Interviewer: Let's open on a cysteine. It sits partway along a helix of a SpoVG family protein, a bacterial family named after a sporulation gene, and greasy neighbours surround it. The binder is a nanobody. Here are both chains, numbered sequentially from their first residue; the target chain may be one domain of the full protein.
Target: MSIECIKFQSVNKGTFIGYADFYIPKTGLEIYGCQLFQKDGKRWINMPAREYAGEQGEKKYAPHLRYRDPAHKELFNEYALKAIDKKCAELASQSATKPPMEEVPF
Starting nanobody: QVQLVESGGGLVQAGGSLRLSCAASGSISGIRVMGWYRQAPGKQRELVAAISIGGETFYADSVKGRFTISRDNAKNTVYLQMNSLKPGDTAVYYCNLFFLRNNKPLNYWGQGTQVTVSS
What meets that cysteine, C88 of the target?

Designer: In the starting model, the binder's CDR1 does: I31 and V33 both pack against C88. CDR2 lies beside the same helix near the target's D85, while CDR3 reaches L91, A92 and S95, and also the strand residues F8, Q9 and S10. Everything said here about binding, poses and outcomes alike, is computed; nothing has been measured.

Interviewer: Start in CDR3, with F98Y and L100W together. Would that pair be considered an affinity-maturing change?

Designer: No, it is predicted to erode affinity badly, so the parent sequence stays as it is. In the parent, the binder's F98 packs on the target's L91, A92 and S95, while L100 packs on F8 and its backbone hydrogen-bonds to N12. The variant yields no placement reliable enough to read contacts from. Tyrosine brings a polar hydroxyl and tryptophan more bulk, and either may suit these spots poorly; the pair can't say which matters.

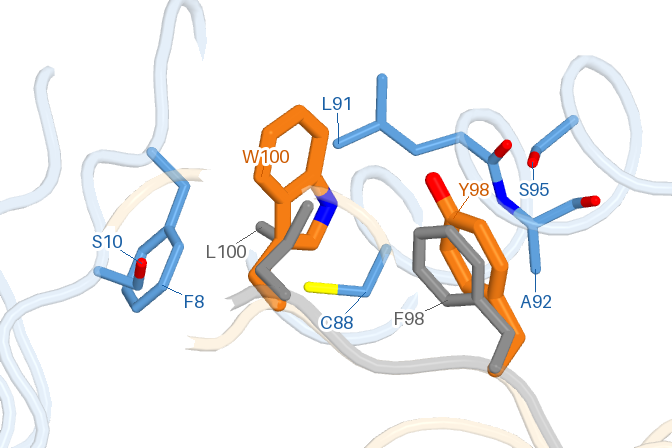
F98Y and L100W laid onto the earlier design's pose, with the old side chains in gray, the new ones in orange and target residues including F8, L91, A92 and S95 in blue. The close-ups each come from a single predicted structure, whose polar contacts are dashed; some don't hold up in repeat predictions, and the text doesn't count them.

Interviewer: Now F98Q alone. Had it been chosen, would the binder have held onto the target more firmly?

Designer: No, far less firmly, by prediction, and the parent sequence is kept. This variant isolates position 98. Phenylalanine gives the target's L91 and A92 an aromatic, nonpolar partner, with S95 at the edge. Glutamine is polar and has no ring, which probably costs the greasy contact. The model no longer settles on a dependable pose, so no replacement contacts can be named.

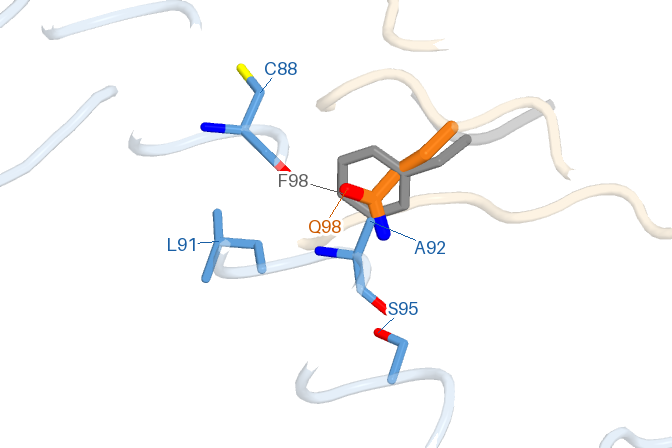
F98Q, shown near target residues C88, L91, A92 and S95.

Interviewer: Further along CDR3, take N103G with N107D. Does this leave binding intact?

Designer: No, it is predicted to impair binding severely, and neither mutation is carried forward. In the parent, N103 packs on the target's Q9, and both its backbone and its side chain hydrogen-bond with S10. N107 makes a hydrogen bond to S95. Glycine has no side chain to offer S10, a likely part of the loss, but N107D changed too, so the blame can't be divided. The variant's own docking is too uncertain to interpret.

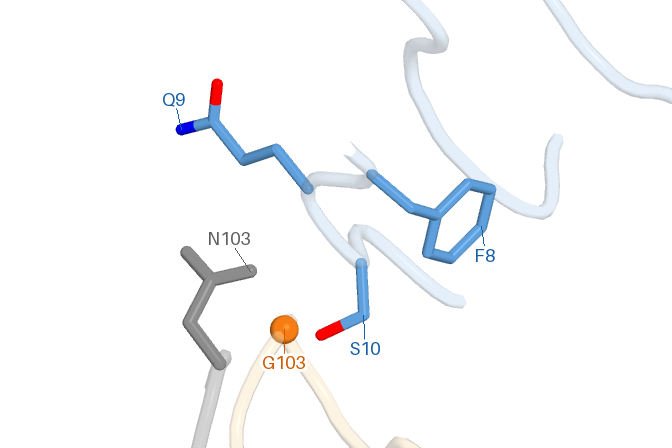
N103G laid onto the earlier design's pose, beside target residues F8, Q9 and S10.

Interviewer: Then S52G in CDR2, joined by F98L in CDR3. Would that variant be considered affinity-maturing?

Designer: No, the prediction is a large loss of affinity, and the parent sequence stands. S52 packs on and hydrogen-bonds to the target's D85; glycine removes the hydroxyl that could do so. F98L keeps a greasy side chain facing L91 and A92 but gives up the aromatic ring. Either change could hurt, and without a trustworthy pose they can't be separated.

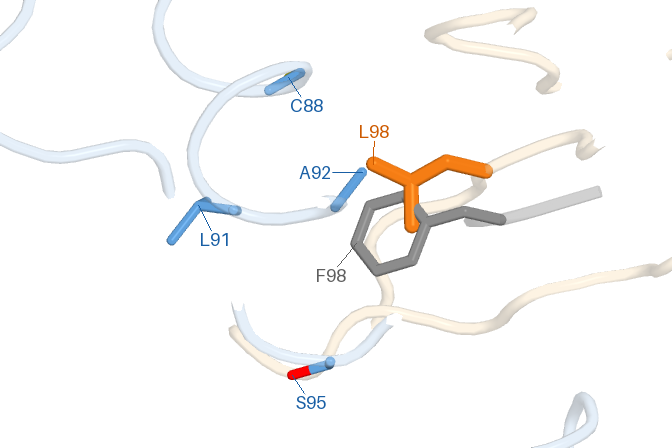
F98L, shown near target residues C88, L91, A92 and S95.

Interviewer: Back to the two asparagines, now as N103Q and N107M. Had these been chosen, would the binder have held on more firmly?

Designer: No, it would be expected to hold much less firmly, so both asparagines remain. Glutamine keeps the amide of N103 but sits on a longer chain, and that extra length may not fit the parent's close pairing with the target's S10. N107M also swaps the polar partner of S95 for a greasy one. The two were changed together, and the model finds no convincing arrangement to show which did the damage.

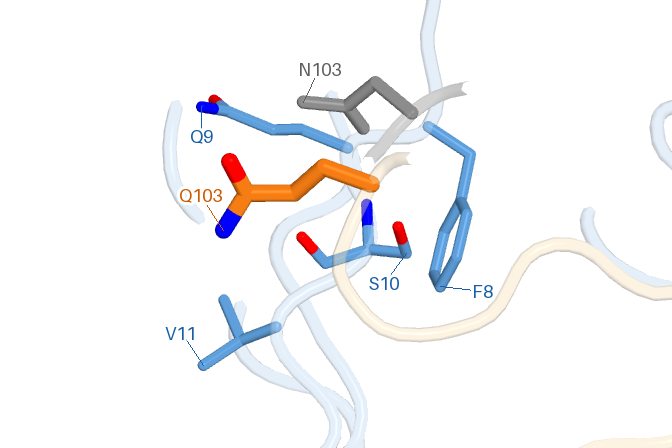
N103Q laid onto the earlier design's pose, beside target residues F8, Q9, S10 and V11.

Interviewer: How about S52P in CDR2 with P105L in CDR3? Does that leave binding intact?

Designer: No, binding is predicted to be heavily impaired, and the parent sequence is unchanged. Proline at 52 has no hydroxyl to replace the serine's hydrogen bond to the target's D85, which is the likelier weak point. P105 only grazes S95 in the parent, so there is less contact to lose there. Still, the mutations came as a pair, and the resulting pose is too unsure to settle it.

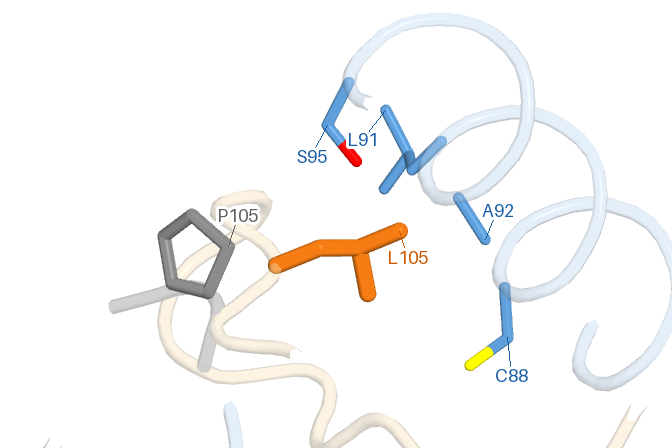
P105L, shown near target residues C88, L91, A92 and S95.

Interviewer: Now V33Y in CDR1, with I53H in CDR2. Would this be considered an affinity-maturing change?

Designer: No, it is modelled as a severe loss of affinity, and neither mutation is kept. V33 packs on the target's C88 and A92, while I53 has only marginal contact with Q38, R43 and D85. Tyrosine is much larger than valine, so crowding against the helix is a reasonable suspicion. I53H is not ruled out as a contributor, since the variant has no well-defined interface.

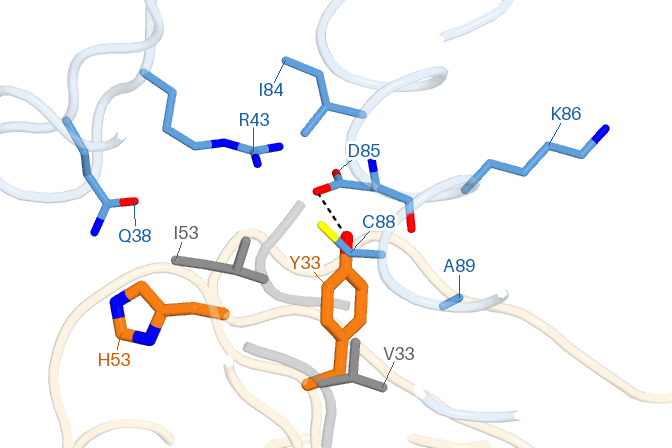
V33Y and I53H, shown near target residues Q38, R43, D85, C88 and A89.

Interviewer: Consider G30A in CDR1 and L100S in CDR3. Had that variant been chosen, would the grip be firmer?

Designer: No, the predicted grip is far weaker, and the parent sequence carries on. L100 covers the target's F8 with a greasy side chain; serine is small and polar, a poor substitute for that role. G30 is only loosely near N12 and I17, and alanine adds just a methyl group. That makes L100S the likelier culprit, though the pairing leaves it unproven and the new pose can't be relied on.

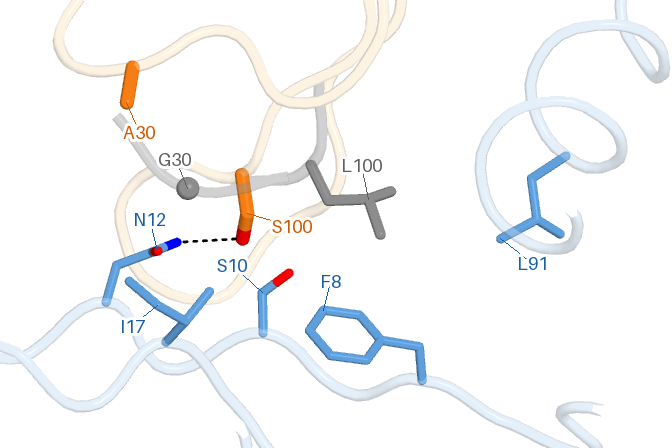
G30A and L100S, shown near target residues F8, S10, N12, I17 and L91.

Interviewer: In CDR2, E56S on its own. Does it leave binding intact?

Designer: Yes, essentially untouched, according to the prediction; with no gain, the parent sequence keeps E56. The glutamate packs on the target's K82 and D85. Serine loses the contact with K82 but still packs on D85 and adds a hydrogen bond to it. Those changes may roughly cancel: a negative charge near a lysine is given up, while a small hydroxyl suits the acidic D85.

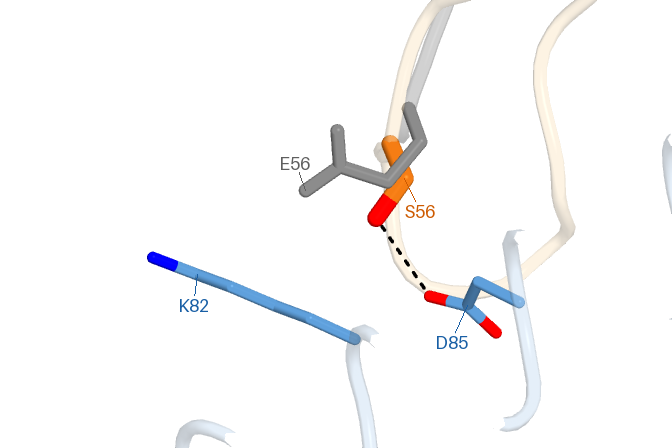
E56S, shown near target residues K82 and D85.

Interviewer: G54I in CDR2 comes with N103D in CDR3. Would that be considered affinity-maturing?

Designer: No, affinity is predicted to drop sharply, and the parent sequence remains. Aspartate is close to asparagine in size but swaps the neutral amide for a negative charge, which may disturb the hydrogen bonding with the target's S10. G54 sits only at the fringe of R43 and D85, where isoleucine adds considerable bulk. The effects are entangled, and no firm pose is available to sort them out.

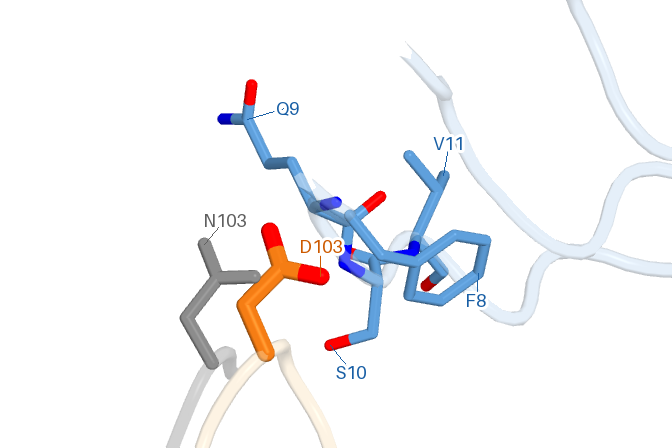
N103D laid onto the earlier design's pose, beside target residues F8, Q9, S10 and V11.

Interviewer: And E56D together with F98T? Would the binder have held the target more firmly with those?

Designer: No, much less firmly, as modelled, so both are dropped. Threonine is smaller than phenylalanine, partly polar and without a ring, so it probably covers the target's L91 and A92 poorly. E56D keeps the negative charge near K82 on a shorter side chain. Suspicion falls on F98T, but this variant alone can't prove it, and its contacts can't be read with any confidence.

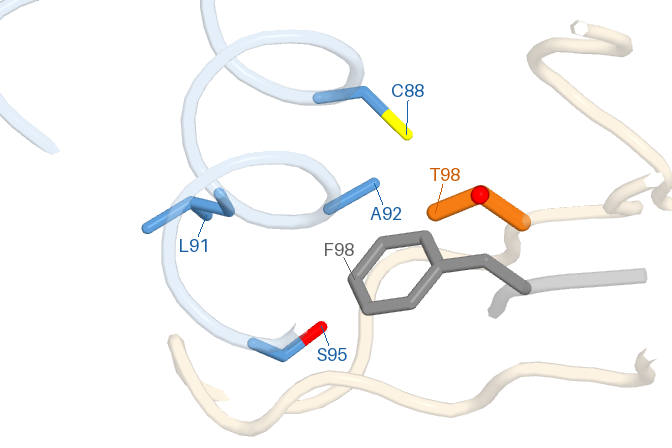
F98T, shown near target residues C88, L91, A92 and S95.

Interviewer: CDR1 again: S29H with V33L. Does the pair leave binding intact?

Designer: Yes, and it is predicted to improve it, so both mutations enter the parent sequence. S29 had no steady contact; H29 packs on the target's N12 and I17, and its side chain hydrogen-bonds to the backbone of G14. L33 still packs on A92 but trades C88 for A89. Elsewhere, F98 gains C88, P105 packs on S95, and the backbone of N102 hydrogen-bonds to S10. Leucine's modest extra greasy bulk may suit the helix, but the credit belongs to the pair.

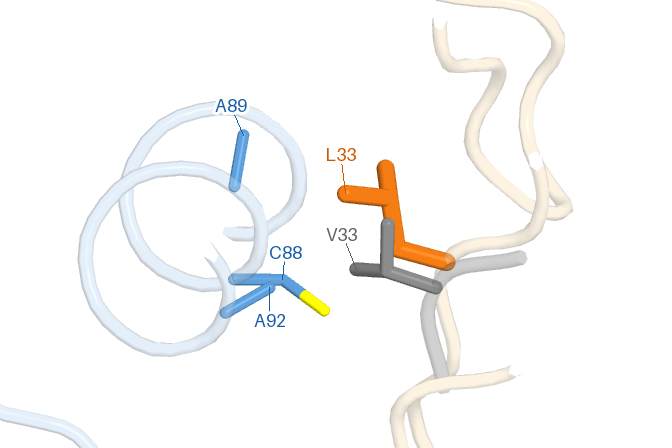
V33L, shown near target residues C88, A89 and A92.

Interviewer: With that parent, try S52T and I53V in CDR2. An affinity-maturing change?

Designer: No, it is predicted to erode affinity greatly, and the parent sequence keeps S52 and I53. Here the pose can be read, and the direct contacts look fine: T52 still packs on and hydrogen-bonds to the target's D85, and V53 packs on R43. The losses are around them. E56 leaves K82, F58 leaves K86, and N102 loses its backbone hydrogen bond to S10. The small changes in side-chain size may shift the loop, though which one matters is unclear.

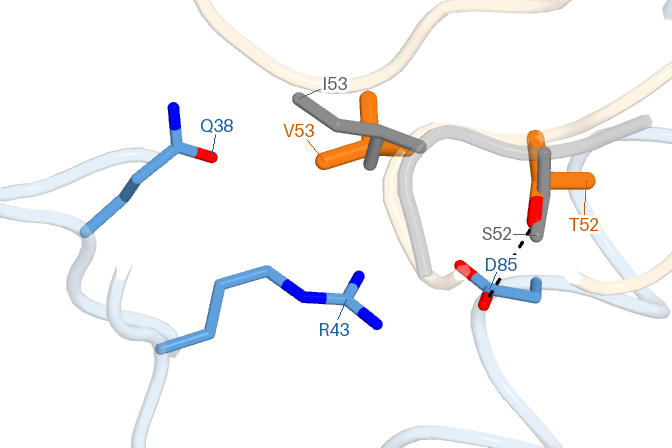
S52T and I53V, shown near target residues Q38, R43 and D85.

Interviewer: Next is R32N in CDR1. Had it been chosen, would the hold be firmer?

Designer: Yes, firmer by prediction, and N32 joins the parent sequence. The direct contact hardly explains it: arginine and asparagine alike only brush the target's C88. The one recorded gain is in CDR2, where the backbone of G54 now hydrogen-bonds to D85. Losing a positive charge beside a helix that carries K82 and K86 might help, but that is a tentative reading.

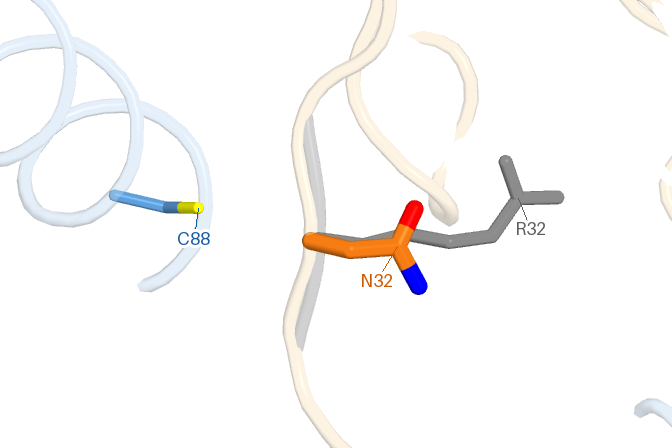
R32N, shown near target residue C88.

Interviewer: I53Y in CDR2, by itself. Does it leave binding intact?

Designer: Yes, with predicted binding practically unchanged, so I53 stays in the parent sequence. Isoleucine packs on the target's R43. Tyrosine keeps that contact, packs on Q38 as well and adds a hydrogen bond to it. The larger, partly polar ring evidently fits in the model, yet the extra contacts bring no predicted advantage, and they don't show why.

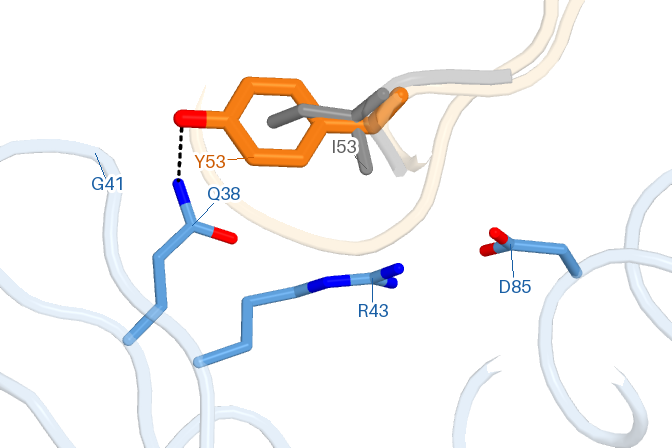
I53Y, shown near target residues Q38, G41, R43 and D85.

Interviewer: And I28F, in CDR1? Would that be considered an affinity-maturing change?

Designer: Yes, it is predicted to mature affinity, and F28 is carried forward. Neither isoleucine nor phenylalanine makes a steady contact with the target, so the interface doesn't explain the gain. An indirect effect, with the larger aromatic ring supporting CDR1 from within the binder, is possible but unshown.

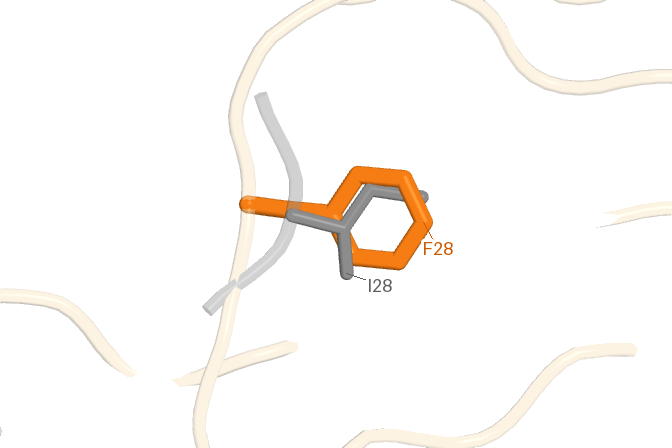
I28F, with no target residue close enough to be drawn.

Interviewer: So where does the parent sequence end up?

Designer: With I28F, S29H, R32N and V33L, all in CDR1. This is the best design overall, predicted to be far better than the start, with a confidently modelled interface.
Final nanobody: QVQLVESGGGLVQAGGSLRLSCAASGSFHGINLMGWYRQAPGKQRELVAAISIGGETFYADSVKGRFTISRDNAKNTVYLQMNSLKPGDTAVYYCNLFFLRNNKPLNYWGQGTQVTVSS

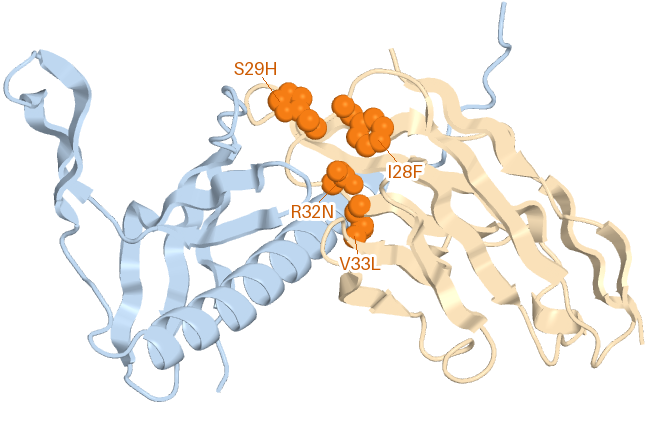
The whole final complex, with the target in pale blue, the binder in pale orange and the side chains that differ from the start as orange spheres.

Interviewer: What, then, does this target want from a binder?

Designer: The predictions favor a greasy centre with polar contacts around it. At 98, keep phenylalanine against C88, L91 and A92: glutamine alone fails badly, and tyrosine, leucine and threonine fail in company. At 33, leucine suits A89 and A92, whereas the variant with bulky tyrosine does poorly. L100 should stay greasy for F8.

For the polar contacts, keep N103 for S10 and Q9; glycine, glutamine and aspartate all appear in failing pairs. N107 serves S95, with similar doubt. S52 serves D85, and its glycine, proline and threonine variants all fare badly, again never alone. Positions 56 and 53 look more forgiving, since E56S and I53Y each change little.

In CDR1, H29 reaches N12, though its benefit is tied to V33L, while N32 and F28 help for reasons the contacts leave mostly open. What the predictions warn against is polarity at 98, and probably bulk at 33 or a reshaped side chain at 103. They also suggest that added contacts, as with I53Y, needn't mean tighter predicted binding.